# Fitting a helical minibinder to a DNA polymerase III delta subunit-like protein

A tryptophan on one of the target's helices marked the binding site, with a second tryptophan and several phenylalanines for company. The target was a DNA polymerase III delta subunit-like C-terminal domain-containing protein from Candidatus Portnoybacteria, possibly a single domain of it.

Target sequence: MFIYQWRNLLQLKDLMARRVPYGALAKRSMLHPFVVRKTVAQLNDFSLEVLKKNYQFWQDLELVVKSGAVDAKQALVNAVLTI

Starting minibinder, 71 residues: SIEELKKEALKAVDEYVDFIDETSDKIDALLGSENDDDHEELFDLQTELFRLSLKIFRLKNELKEAVKAAQ

The predicted pose of the binder on its target:
């Protein structure tokens, strides 16, 4: 639940960096065309490096929450305060 | 200040968690829907979740930079 849009941004940024044409993005990403259109509009705000770092951050949080070790709020508080 | 950034980051976490708690049942129901209007509503909820997650990410980075600058 934490990572859906960050994952979409990362997938589409990577495909576009590989020069996949716009008309093939939905098939290649397995995303609904509506999601592709909206997500592509957001891509100029983020570098690939930022998307990779953010995806990893949220993926690690999702794993901790799914393990049952802590609840979502505590996991986020811990992650934000860990510098 | 580092303390001000910590307060803002924790407030952003509260907003994110509150949004999930308020919308989780609705998101689950929309995931099972075949209705096109429901798909658009689902995307709108996921987009708001994304906006809140972005705020957390930005504040965490600002906090990290502020701590580094203080060393």
């Amino acid at each position: 639940m934490f990572i859906y849009q960050w994952r979409n941004l990362l997938q589409l940024k990577d495909l576009m960096a590989r020069r996949v044409p716009y008309g093939a993005l939905a098939k290649r990403s397995m995303l609904h065309p509506f999601v592709v259109r909206k997500t592509v509009a957001q891509l100029n705000d983020f570098s690939l490096e930022v998307l990779k770092k953010n995806y990893q951050f949220w993926q690690d949080l999702e794993l901790v929450v799914k393990s049952g070790a802590v609840d979502a709020k505590q996991a986020l508080v811990n992650a934000v305060l860990t510098i | 200040s580092i303390e001000e950034l910590k307060k803002e980051a924790l407030k952003a976490v509260d907003e994110y968690v509150d949004f999930i708690d308020e919308t989780s049942d609705k998101i689950d129901a929309l995931l099972g829907s075949e209705n096109d209007d429901d798909h658009e509503e689902l995307f709108d909820l996921q987009t708001e979740l994304f906006r809140l997650s972005l705020k957390i990410f930005r504040l965490k980075n600002e906090l990290k930079e502020a701590v580094k600058a203080a060393q």

All structures and outcomes described here were computed, and none was measured.

In the starting model, the binder's first helix lay against the target from Lys73 to Leu81. Its second helix ran from target Phe34, past Trp6 and Trp58, to Ile83. Each variant was made by editing the running best, at first the starting binder, and was compared with it.

## The tryptophan patch and its rim

Ile56Leu was predicted to be harmless. The binder's isoleucine had rested on target Trp58 and Leu76, whereas leucine, equal in size but branched farther from the backbone, kept only Trp58. Losing Leu76 had no evident cost, but with nothing gained the edit was left behind.

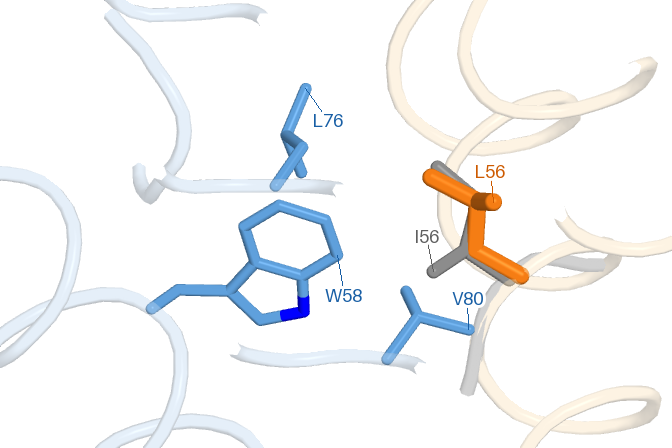
Ile56Leu, with the old side chain in gray, the new one in orange and target Trp58, Leu76 and Val80 in blue. In every panel, a dashed line is a polar contact in that particular model; the text follows the consensus of the predictions, so the two can differ.

With Gln46His, the modelled interface held level. Glutamine had only grazed target Tyr4, and the histidine ring settled against it. This fuller contact brought no advantage, and the running best stayed as it was.

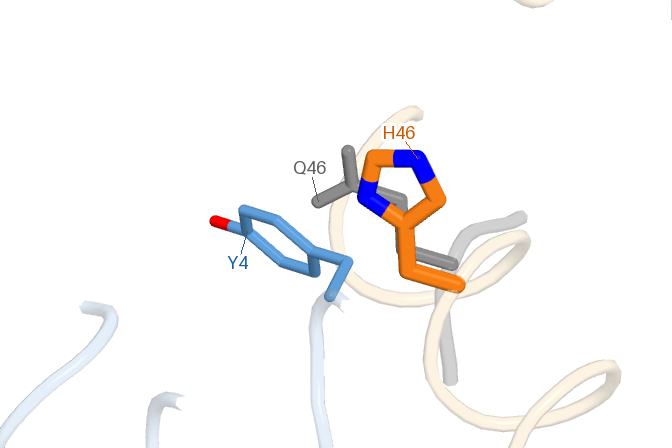
Gln46His beside target Tyr4.

Leu31Glu and Glu62Lys together were predicted to be tolerated. Neither original residue had a lasting contact with the target, and of the replacements only Glu31 brushed it, at Tyr4. Elsewhere, binder Ile56 left target Trp58, and binder Lys60 lost its hydrogen bonds to the backbone of target Ala79 and Thr82, suggesting that those bonds were dispensable. Neither edit was kept.

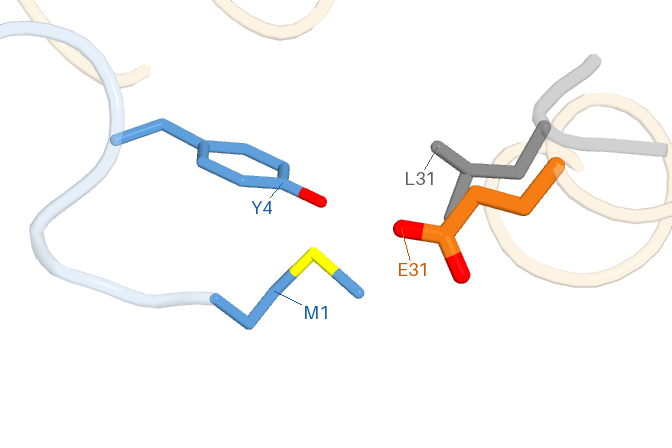
Leu31Glu with target Met1 and Tyr4.

Pairing Val17Ala with Phe50Leu made no appreciable predicted difference. Alanine still reached target Lys73, and leucine met the same pocket as phenylalanine, formed by target Gln5, Trp6, Leu9 and Phe46. That pocket apparently did not require an aromatic ring. The pair was not carried forward.

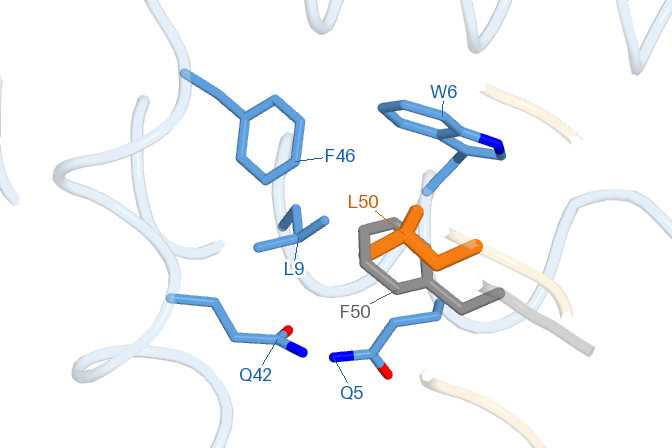
Phe50Leu among target Gln5, Trp6, Leu9 and Phe46.

## Aromatic side chains along both helices

Tyr16Ala with Phe43Met was predicted to be severely damaging. Binder Tyr16 had covered target Trp58 and Leu76, while binder Phe43 had lain on target Phe34, Val35 and Lys38. The variant could not be placed reliably on the target and was dropped. Removing both rings plausibly cost much buried surface, though the share of each edit was unknown.

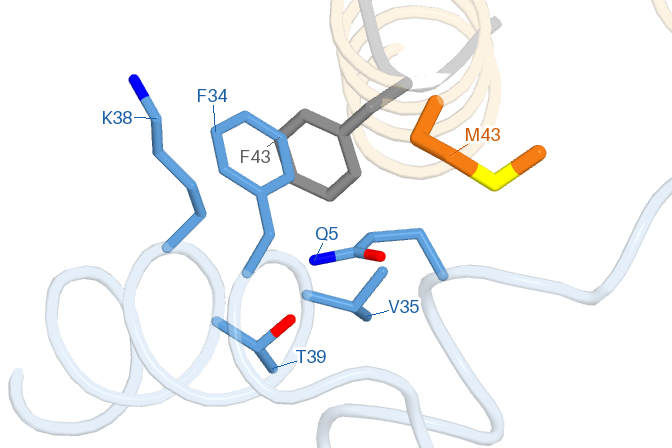
Phe43Met, laid onto the earlier design's pose, with target Phe34, Val35 and Lys38.

Tyr16Phe alone was predicted to be harmful and was discarded. It preserved the ring that had touched target Trp58 and Leu76, removing only the hydroxyl, yet the binder's placement became uncertain. A polar group may have mattered here, although the starting contacts showed no hydrogen bond to explain why.

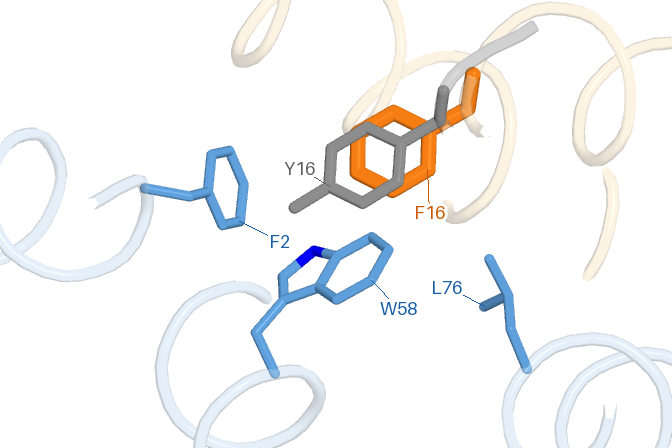
Tyr16Phe with target Phe2, Trp58 and Leu76.

When Tyr16Leu was combined with Phe50Tyr, the modelled interface deteriorated. No trustworthy arrangement emerged from which to read new contacts. Position 16 had lost both ring and hydroxyl, while position 50 had gained a hydroxyl facing a largely nonpolar pocket. Either could have been responsible, and neither was kept.

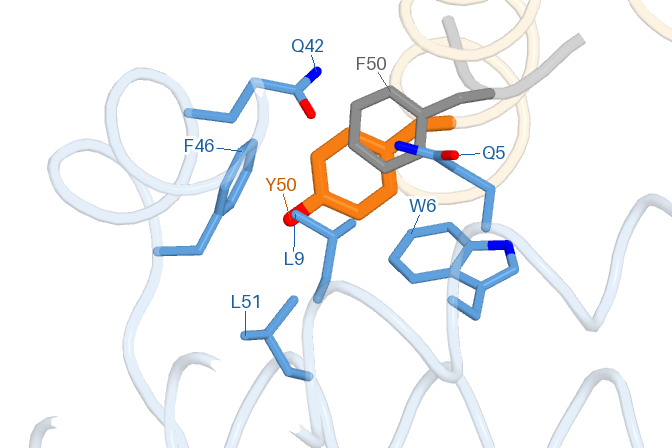
Phe50Tyr with target Gln5, Trp6, Leu9 and Phe46.

Phe43Asp plus Leu54Val was predicted to be tolerated. Aspartate gave up target Val35 but stayed against Phe34 and Lys38, forming a salt bridge with the lysine that may have offset the missing ring. Valine retained leucine's contacts with target Trp6 and Phe46, and binder Lys60 again lost its bonds to the target backbone. The running best was unchanged.

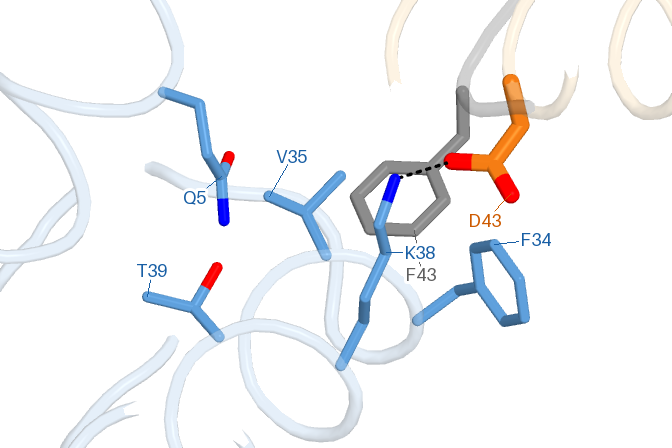
Phe43Asp near target Phe34, Val35 and Lys38.

The variant carrying Phe50Gln and Ile56Ser fared worse, with the pair predicted to be damaging. Phenylalanine had occupied the pocket beside target Trp6, and isoleucine had spanned target Trp58 and Leu76. The polar replacements yielded no dependable complex and were rejected. They probably suited these oily surfaces poorly, but their effects could not be separated.

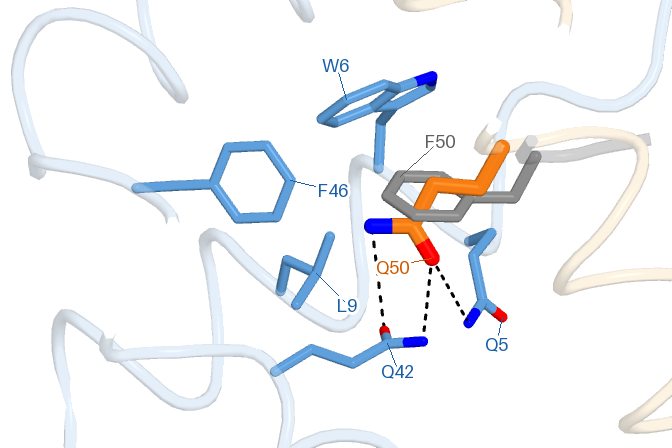
Phe50Gln with target Gln5, Trp6, Leu9 and Phe46.

Tyr16His was predicted to be harmless, though it was not adopted. Histidine leaned on target Phe2 instead of Trp58 and Leu76. Since histidine was accepted where phenylalanine was not, a ring bearing a polar group seemed to matter more than the exact packing partners.

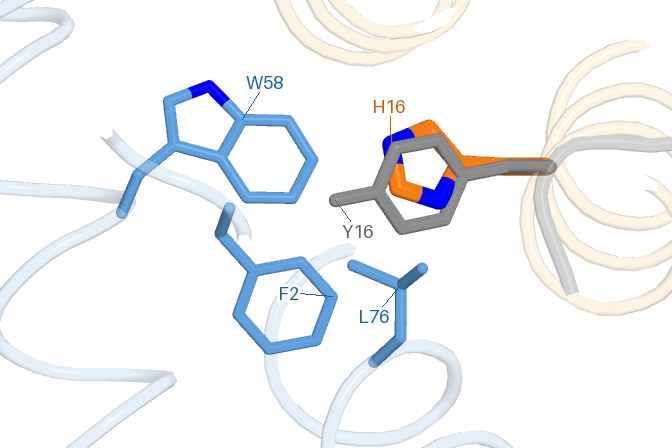
Tyr16His with target Phe2, Trp58 and Leu76.

Tyr16Leu together with Gln46Tyr was predicted to be harmful and was set aside. The edits removed the ring from target Trp58 and Leu76 and added bulk where glutamine had skimmed target Tyr4. The resulting model was too uncertain to show contacts. The outcome fitted a preference for a polar ring at position 16, without clearing Gln46Tyr of blame.

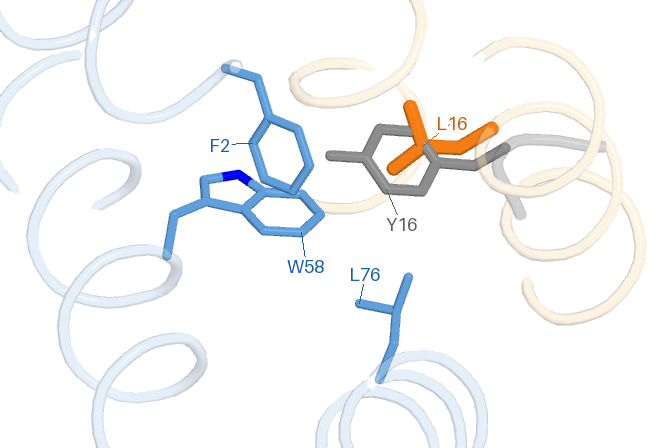
Tyr16Leu with target Phe2, Trp58 and Leu76.

## The surroundings of target Trp6

Ser53Val made the modelled interface deteriorate. Serine had hydrogen-bonded to target Trp6 and touched Trp58. Valine touched both rings but had no hydroxyl to partner the indole NH, a likely reason for the decline. New contacts from binder Gln46 to target Gln5, including a hydrogen bond, and from binder Leu54 to target Asn54 did not make up for it. Serine stayed.

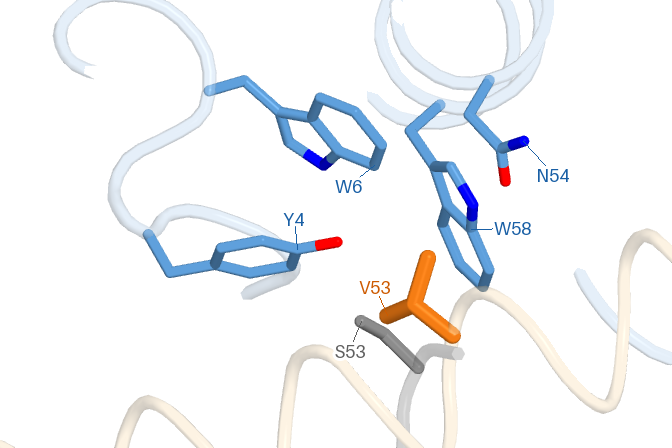
Ser53Val with target Trp6, Asn54 and Trp58.

Phe50Leu combined with Leu63Phe was predicted to be advantageous, and this variant became the running best. Leu50 kept the same pocket contacts, while the larger Phe63 reached target Leu81 as well as Ile83. Binder Ile20 gained target Met1, binder His39 gained target Phe34, and binder Phe43 traded Phe34 for target Gln42. Binder Lys60 lost its bonds to the target backbone. Wider nonpolar coverage of the target's C-terminal end may have helped, but neither edit was tested alone.

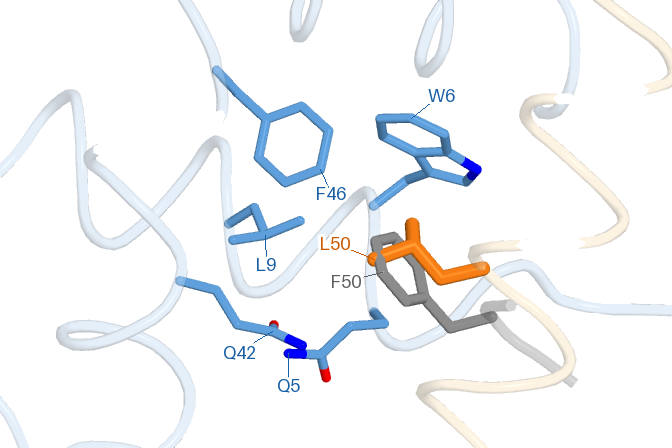
Phe50Leu with target Gln5, Trp6, Leu9, Gln42 and Phe46.

With Gln46Ile and Leu50Phe, the modelled interface deteriorated sharply, and both were discarded. In the running best, Gln46 had lain against target Tyr4 and Leu50 had sat in the pocket, but the variant had no reliable placement. Phenylalanine had fitted that pocket in the starting design, which cast some suspicion on the nonpolar, branched isoleucine. The ring might also have fitted less well in the adjusted interface.

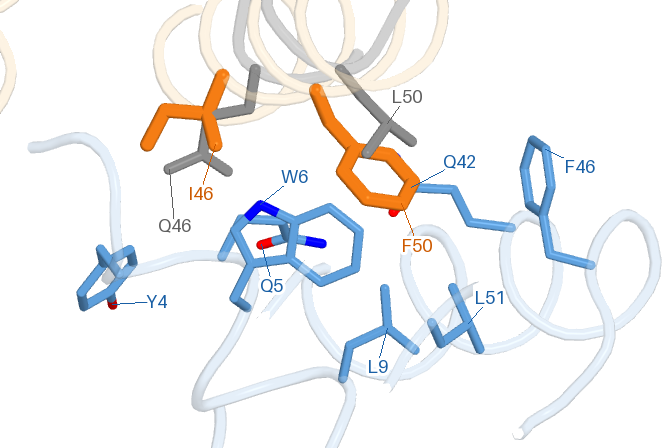
Leu50Phe and Gln46Ile with target Tyr4, Gln5, Trp6, Leu9 and Phe46.

## The target's C-terminal helix and the neighboring surface

Leu10Phe was predicted to be harmful, so leucine remained. Both side chains contacted target Val77. Binder Val13 gained target Lys73 and Val77, and binder Lys60 regained its bond to target Ala79. However, binder Lys6 lost target Leu81, and binder Phe63 and Lys68 lost target Ile83. The bulkier ring may have levered the binder away from the end of the target chain.

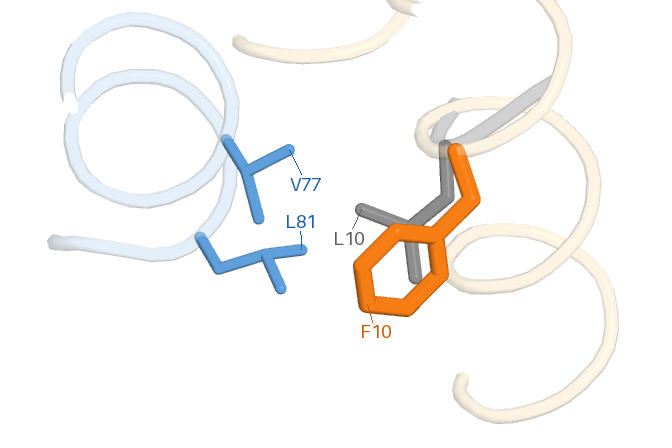
Leu10Phe beside target Val77 and Leu81.

Phe57Thr was predicted to be helpful and entered the running best. The binder's phenylalanine had lain across target Lys53, Asn54 and Phe57. Threonine gave up Lys53, kept the others, reached target Trp58 and hydrogen-bonded to Asn54. Binder Lys60 recovered its bonds to the backbone of target Ala79 and Thr82, while binder Lys68 left target Ile83. A small hydroxyl-bearing side chain probably matched the asparagine's amide better and allowed a closer approach.

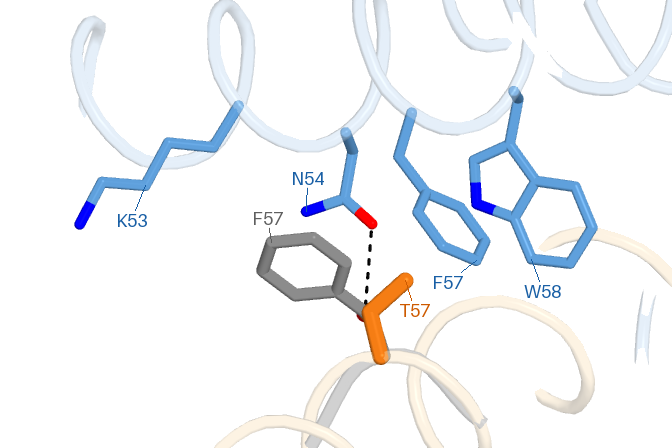
Phe57Thr with target Lys53, Asn54, Phe57 and Trp58.

Under Val13Ile and Lys60Tyr, the modelled interface improved, and both edits were carried forward. Isoleucine extended valine's contact with target Leu76 to Val77. Tyrosine gave up lysine's hydrogen bonds but stayed on target Phe57, Ala79 and Val80 and added Ile83. Binder Leu10 gained target Val80, binder Ile56 gained target Phe57, and binder Glu40 formed a salt bridge with target Lys38. Meanwhile, binder Lys6 and Phe63 left target Leu81, and binder Leu54 left target Phe46. Fuller packing on this hydrophobic surface was a plausible cause, with the credit belonging to the pair.

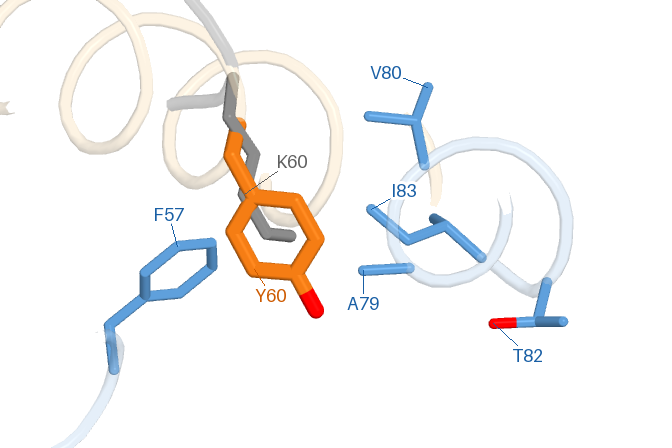
Lys60Tyr with target Phe57, Ala79, Val80, Thr82 and Ile83.

## The whole interface

The overall best design carried Val13Ile, Phe50Leu, Phe57Thr, Lys60Tyr and Leu63Phe. Its interface was modelled with confidence and was predicted to be far better than the starting one.

Final sequence: SIEELKKEALKAIDEYVDFIDETSDKIDALLGSENDDDHEELFDLQTELLRLSLKITRLYNEFKEAVKAAQ

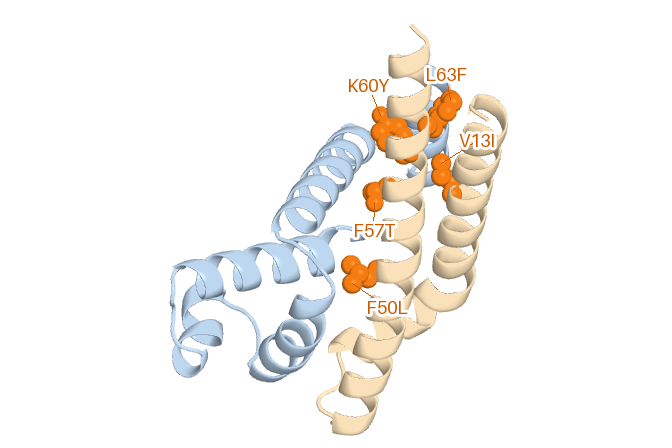
The final complex, with the target in pale blue, the binder in pale orange and the side chains that differ from the start as orange spheres.

The predictions favored a hydrophobic binder face with a few well-placed polar groups. At its center, Leu50 filled the pocket beside target Trp6, and Ile56 covered target Trp58. Small hydroxyl-bearing residues suited binder positions 53 and 57, where they bonded to target Trp6 and Asn54, respectively. Position 16 did best with a polar ring, either tyrosine or histidine. Against the target's C-terminal stretch, the favored set was Leu10, Ile13, Tyr60 and Phe63. At the edges, binder Asp14 and Glu40 paired with target Lys73 and Lys38, though neither was ever edited.

The predictions argued directly against phenylalanine at binder position 10 or 16 and valine at 53. Less firmly, because the edits came in pairs, they disfavored alanine or leucine at 16, isoleucine or tyrosine at 46, and polar groups at 50 and 56.